Target, the copper binding protein CusF from Novosphingobium flavum: MTILSLRLRAAAALVLAAAAAPALAHHSFAMFDQKQSFTVNAVITQFQWANPHCWVEADVPGGKGAHKSFPHLSLEMNGLSGLRSGGWNAKTLKPGDKVVIEYHPMRDGTAAGQLVSVKLADGRQLKAQ

Starting design, a 63-residue minibinder: PPKYSEREREEILRRAEGLGPDSAHALVTVAKVRLAMAEPDPDWALINAHLDQLEPVIRRAAR

Here is the predicted structure of the unmutated complex.
């Protein structure tokens, strides 16, 4: 019964996402709204350098500028080879870095997004896409 | 090939889902695993990599 109810809930969530996505059939991942972007001042709390996706965890002071009032965002990036080709490495971001982040939001309002670019304190702008 | 048994994979996914709003990273990654597993010819190298990435996320959120 428990295993069946988990499979039904997972299937329902996948079906609902697919059912809402006829206009979204062009996306590899329908979770991010790539037609919108938002820009926030943020402080990096973690930079995860790993396949299949790197991830940035960042505090957004007072939630200001996020697509909703999120005091924290989790931002997905490409994998290692794609980011190395774009000039990234494991030390590009570190906890405490003050940055300007551009990201695509989640369609479902979750406090996550897809990282587009980062402007570092030294003025360099790095594209993640 | 799968690195995890079906039981092991579903347990990792269940633990990640149980974090709820405390880990948006885990929620996104679980969704990606489930979509990848639904493909007719699943990319097990990709699925394995996602599952490997979830364990430290779960462990970090449990602190």
């Amino acid at each position: 019964m428990t295993i069946l109810s988990l499979r039904l809930r997972a299937a329902a969530a996948l079906v609902l996402a697919a059912a809402a996505a006829p206009a979204l059939a062009h996306h590899s991942f329908a979770m991010f709204d790539q037609k919108q972007s938002f820009t926030v001042n943020a402080v990096i709390t973690q930079f995860q350098w790993a396949n299949p996706h790197c991830w940035v965890e960042a505090d957004v002071p007072g939630g200001k500028g996020a697509h909703k009032s999120f005091p924290h965002l989790s931002l997905e990036m490409n994998g290692l080879s794609g980011l190395r080709s774009g000039g990234w490495n494991a030390k590009t971001l570190k906890p405490g870095d003050k940055v300007v982040i551009e990201y695509h939001p989640m369609r479902d309002g979750t406090a996550a997004g897809q990282l587009v670019s980062v402007k570092l304190a030294d003025g360099r702008q790095l594209k993640a896409q | 090939p799968p690195k995890y048994s079906e039981r092991e994979r579903e347990e990792i996914l269940r633990r990640a889902e149980g974090l709820g709003p405390d880990s948006a990273h885990a929620l996104v990654t679980v969704a990606k695993v489930r979509l990848a597993m639904a493909e007719p010819d699943p990319d097990w190298a990709l699925i394995n990599a996602h599952l490997d990435q979830l364990e430290p996320v779960i462990r970090r959120a449990a602190r």

The site on the target comprised a helical stretch around M31, strand residues including Q48, W55, E76 and A112, and loops bearing P52, H53, M106 and A111. The binder's second helix initially lay against target M31 and W55, and its third against target P52. All structures and outcomes here were computed, with effects judged by comparing predicted interfaces rather than by measurement. Each mutant was made from and compared with the reference, the best design up to that point.

## L46V

L46V made the modelled interaction weaker. The binder's leucine, on the third helix, had rested against target P52, whereas valine kept no consistent contact, probably because it was too short to reach the ring.

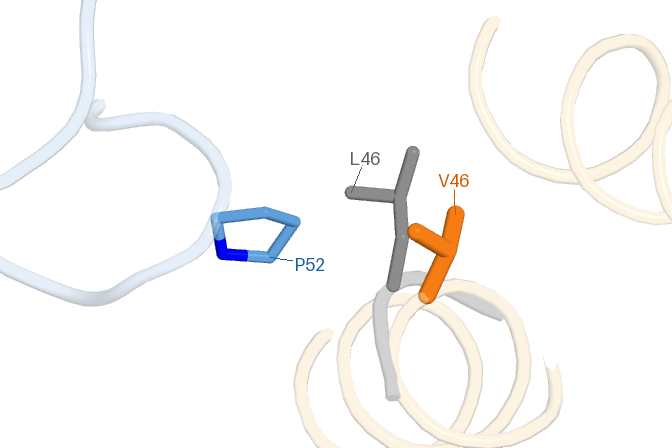
Binder swap L46V beside target P52, with the old side chain gray, the new one orange and target residues blue. Only one of the repeated predictions is pictured each time, with dashes for its possible hydrogen bonds; only those that persist from model to model count as bonds in the text.

## H50I and Q53Y

With H50I and Q53Y together, computed binding went down sharply. Both original binder residues had touched target P52, and Q53 had also hydrogen-bonded to the backbone of target H53. The mutant could not be placed reliably, and neither swap could be blamed alone.

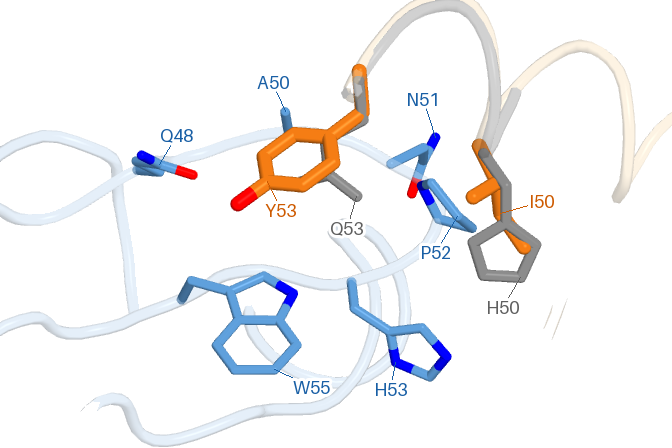
H50I and Q53Y laid onto the earlier design's pose, near target Q48, P52, H53 and W55.

## K32E

K32E gave a higher predicted affinity and became the reference. The lysine, on the binder's second helix, had formed a salt bridge with target E76 and a hydrogen bond with target H53. Glutamate lost both and put a like charge near E76, although it still leaned on target M31. Binder L35 also gained contact with M31, which may have helped, but the contacts did not fully explain the result.

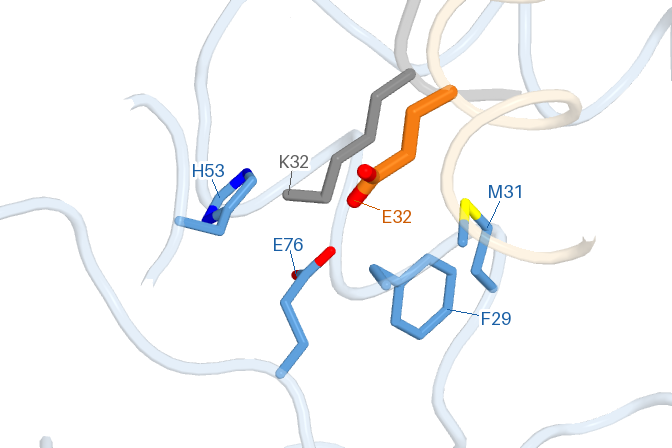
K32E with target M31, H53 and E76.

## H25I and Q53E

Combining H25I with Q53E produced a much poorer predicted binder, with no dependable pose. Binder H25 had lain against target W55 and hydrogen-bonded to it, which isoleucine's side chain cannot do. Glutamate lacks the amide donor that binder Q53 could offer the backbone of target H53. Either loss might have mattered.

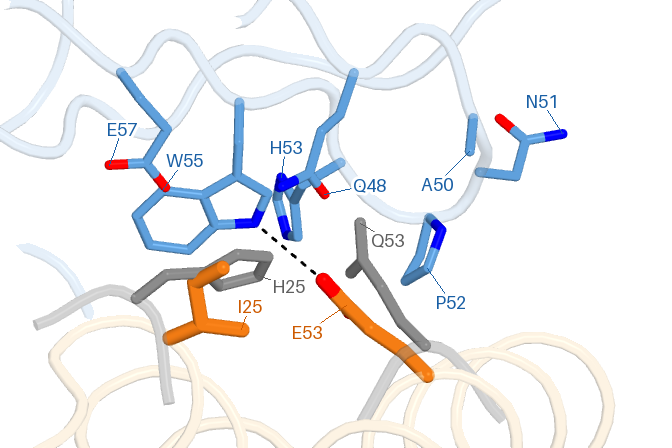
H25I and Q53E near target Q48, P52, H53 and W55.

## E32D and V57T

The modelled interaction became far weaker with E32D and V57T, and the binder's placement was uncertain. Aspartate retained the charge but shortened a side chain that had reached target M31. Binder V57 had made no lasting target contact, though threonine there could have affected the third helix itself.

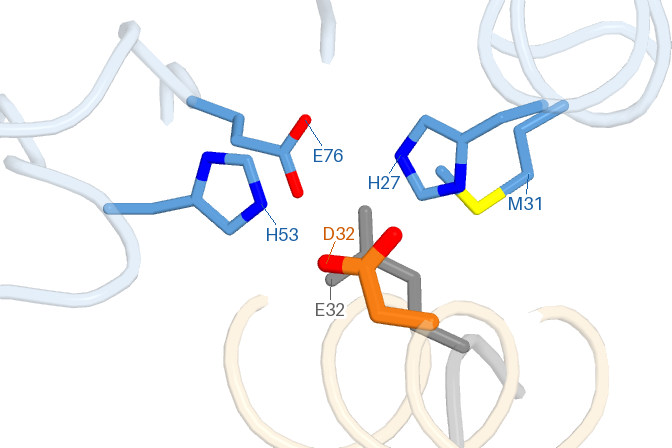
E32D with target H27, M31, H53 and E76.

## H50N

H50N lowered predicted affinity. Asparagine still met target P52, but the pose shifted and binder L35 came away from target M31. A flat ring may have seated the binder against the proline better than a small amide did.

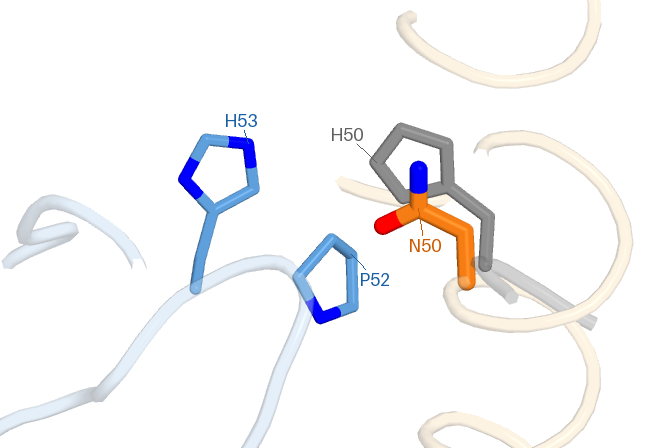
H50N beside target P52 and H53.

## H25F and E32D

Computed binding fell steeply when H25F was paired with E32D, leaving no trustworthy pose. Phenylalanine kept a ring at binder position 25 but could not repeat histidine's hydrogen bond to target W55. The shorter acid at position 32 might also have held target M31 less well.

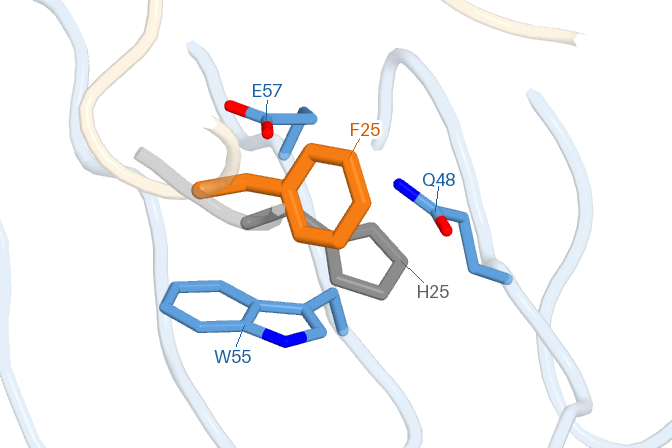
H25F with target Q48, W55 and E57.

## H50Y

H50Y left predicted affinity about the same and was not carried forward. Tyrosine preserved the contact with target P52, consistent with a ring suiting this position. It also touched and hydrogen-bonded to target H53, with no evident net benefit.

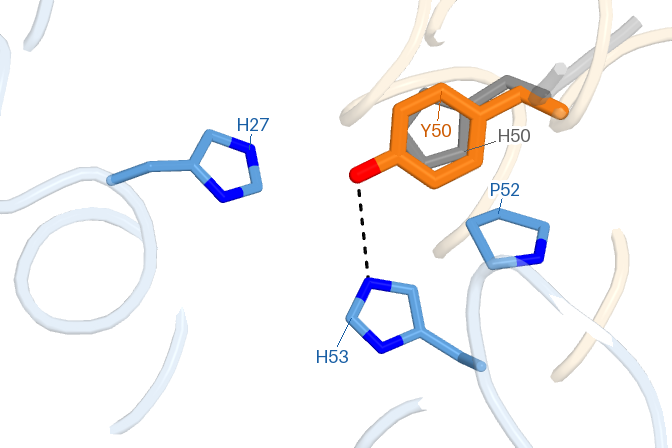
H50Y with target H27, P52 and H53.

## Q53R

On its own, Q53R made the modelled interaction much weaker. The binder's glutamine had fitted against target P52 while bonding to the backbone of target H53. Arginine yielded no reliable pose, suggesting that a long, positively charged side chain was a poor match for this loop.

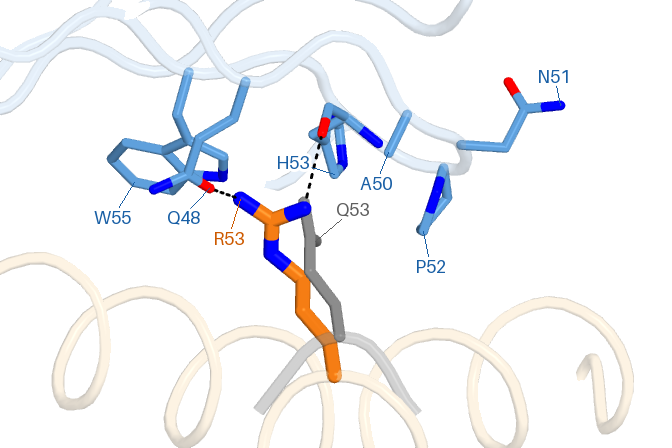
Q53R near target Q48, P52, H53 and W55.

## E32R and A49L

The mutant carrying E32R and A49L was a poorer predicted binder. Arginine restored the salt bridge to target E76 and lay against target S28, M31 and H53, while leucine touched target P52 as alanine had. Binder A24 gained contact with target A112, but binder L35 left target M31 and binder Q53 no longer rested on P52. Those losses may have outweighed the charge pairing, though the two swaps were not separated.

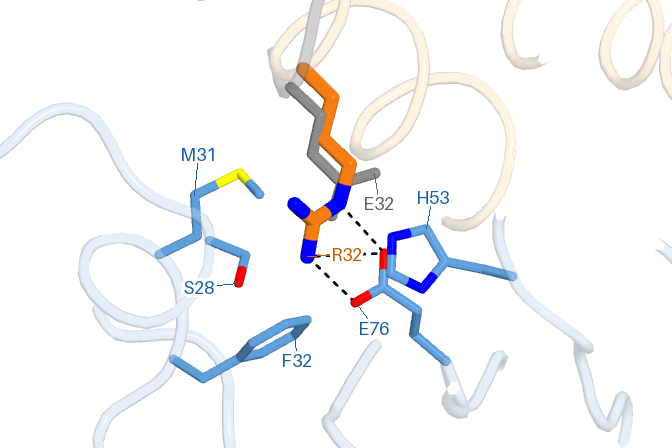
E32R with target S28, M31, H53 and E76.

## E32R and L46K

E32R with L46K sent computed binding far down, and no convincing pose emerged. Binder L46 had only grazed target P52 in the reference. Arginine at 32 had allowed a pose in the preceding mutant, which cast suspicion on a charged lysine beside the nonpolar proline, but L46K was not tested alone.

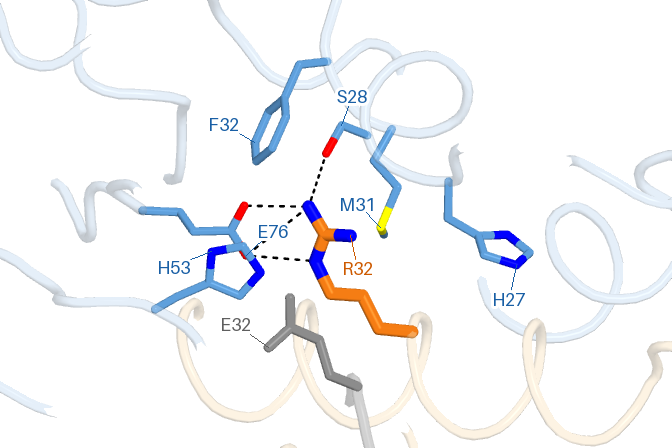
E32R near target H27, S28, M31, H53 and E76.

## V28L

Predicted affinity was far lower with V28L. The binder's valine had nestled among target M31, W55 and M106, a hydrophobic cluster well suited to it. Leucine is also nonpolar, so the loss of a reliable pose probably reflected its extra length or different branching in a snug space.

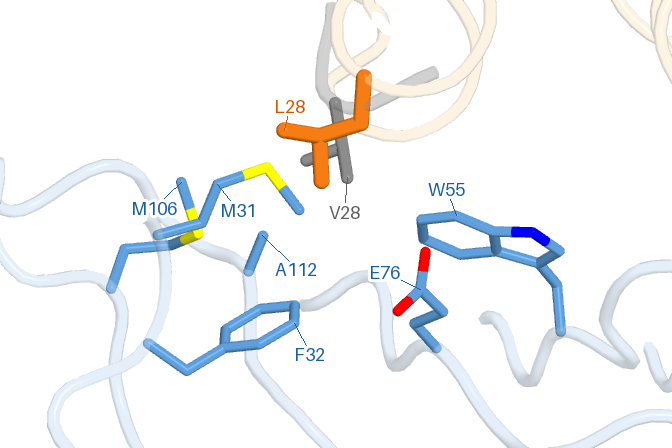
V28L among target M31, F32, W55 and M106.

## A31D and E32D

A31D plus E32D greatly weakened the modelled interaction and left the pose unresolved. Binder A31 had brushed target M31, and binder E32 had leaned on it. Adjacent short acids plausibly made a poor surface for a methionine, especially with target E76 nearby.

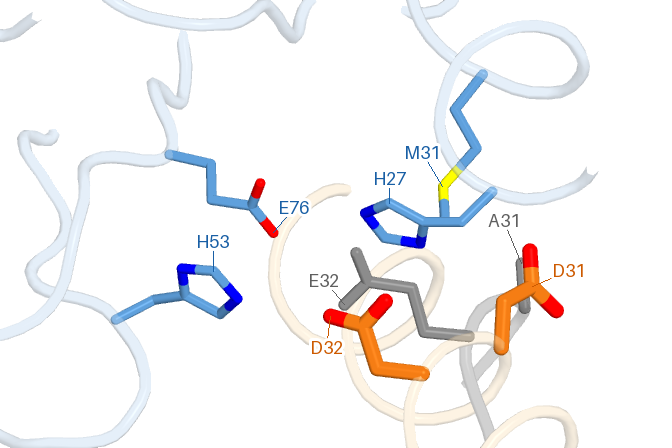
A31D and E32D with target H27, M31, H53 and E76.

## H25Q

Computed binding went up with H25Q, and this mutant became the reference, retaining K32E. Glutamine stayed against target W55 but hydrogen-bonded to target Q48 instead of to the tryptophan. Its flexible amide may have served both neighbours better than histidine's ring. The gain came even though binder L35 lost contact with target M31.

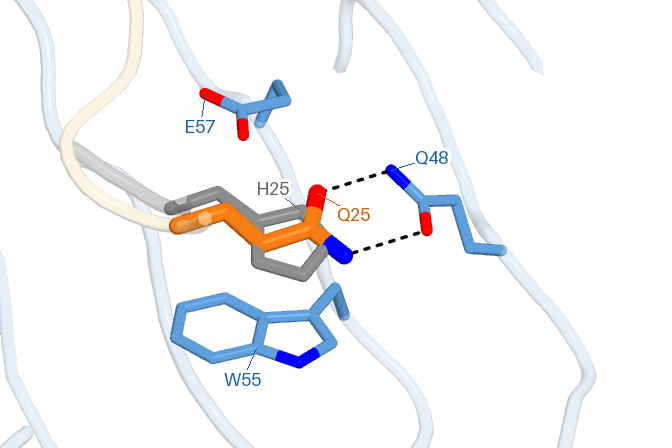
H25Q with target Q48, W55 and E57.

## A49D and Q53W

Together, A49D and Q53W made no real difference to computed binding, so the reference stood. Aspartate only skimmed target P52, while tryptophan lay against it but lacked glutamine's bond to the backbone of target H53. Elsewhere, binder Q25 hydrogen-bonded to target E57, binder H50 did so to target H53, and binder L35 returned to target M31. These gains may have offset the losses. Position 53 could evidently hold a large residue in this combination.

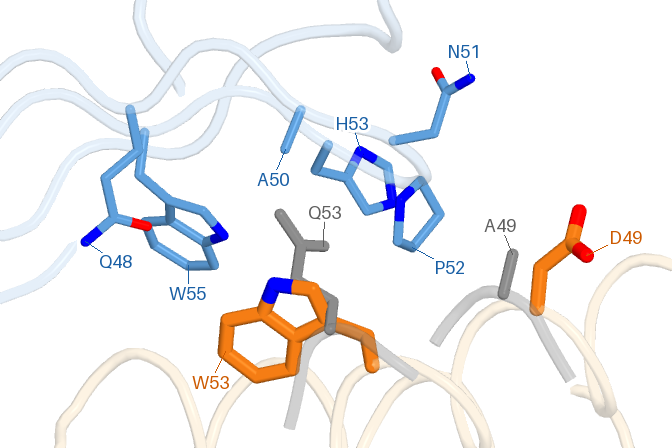
A49D and Q53W near target Q48, P52, H53 and W55.

## A31L

A31L resulted in a far poorer predicted binder. The binder's alanine had made only glancing contact with target M31, and with leucine the complex could not be modelled confidently. There was probably little room for a larger side chain, even a hydrophobic one.

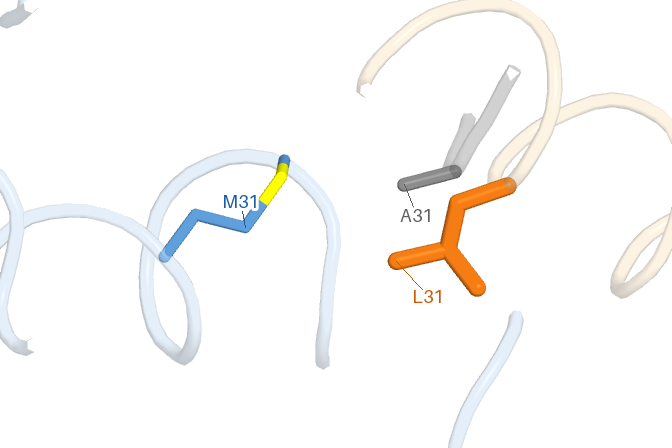
A31L beside target M31.

## A24L

With A24L, predicted affinity dropped a long way. The alanine, on the binder's second helix, had lightly touched target S74, T110, A111 and A112. The mutant had no dependable pose, and those slight contacts did not reveal why.

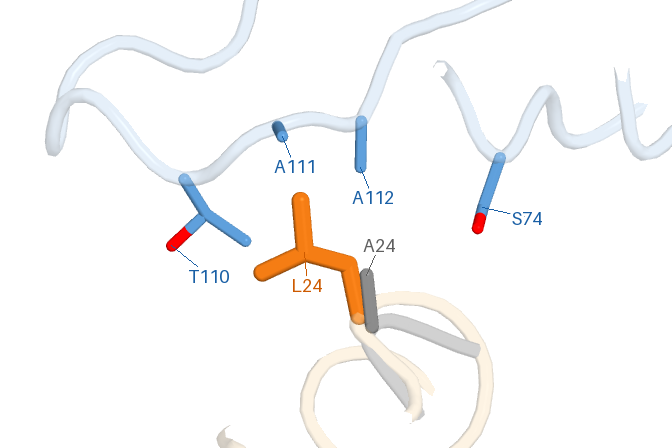
A24L laid onto the earlier design's pose, near target S74, T110, A111 and A112.

## A24L and L27Q

A24L together with L27Q made the modelled interaction stronger, and both swaps were kept. Binder L24 now sat against target A111 and A112, a fitting nonpolar match. Binder position 27 made no consistent target contact as either leucine or glutamine, yet L27Q was all that distinguished this mutant from the preceding one. It may have acted within the binder, letting L24 settle, but it was not tried alone.

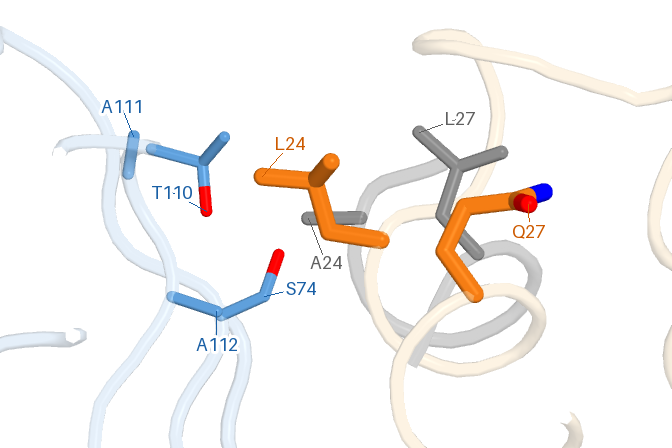
A24L and L27Q with target S74, T110, A111 and A112.

## The resulting design

The best design overall carried A24L, H25Q, L27Q and K32E. Its predicted affinity was far higher than that of the starting design, and its interface was modelled with confidence.

Final sequence: PPKYSEREREEILRRAEGLGPDSLQAQVTVAEVRLAMAEPDPDWALINAHLDQLEPVIRRAAR

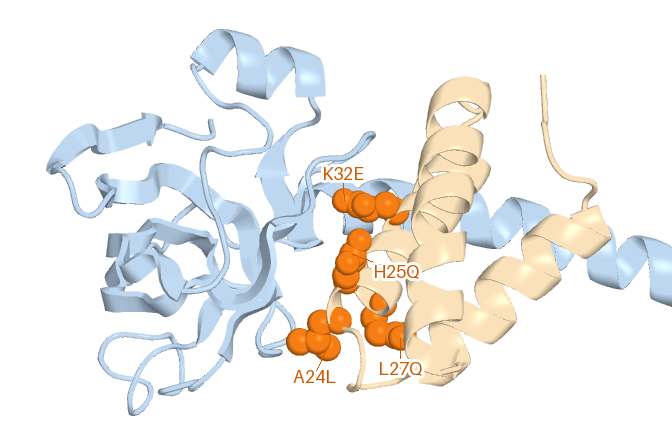
The whole final complex, with the target pale blue, the binder pale orange and side chains that differ from the start as orange spheres.

## What the target wants

On the binder's second helix, the predictions favored compact V28 against target W55 and M106, and Q25 lying on target W55 while hydrogen-bonding to target Q48. They favored L24 against target A111 and A112 only when Q27 accompanied it. At binder position 32 they preferred glutamate, touching target M31, to a lysine paired with target E76. Binder L35 finished against target H27.

On the third helix, they favored surrounding target P52 with binder L46, A49, a ring at 50 (histidine or tyrosine) and Q53, which in the final design hydrogen-bonded to target Q48 and the backbone of target H53. Tryptophan at 53 was tolerated alongside D49, without a predicted gain.

The predictions argued against enlarging binder V28 or A31 to leucine, shortening L46 to valine, and placing asparagine at 50 or arginine at 53. Isoleucine or phenylalanine at 25 and aspartate or arginine at 32 also accompanied lower computed binding, but only in double swaps, so the case against them was less certain.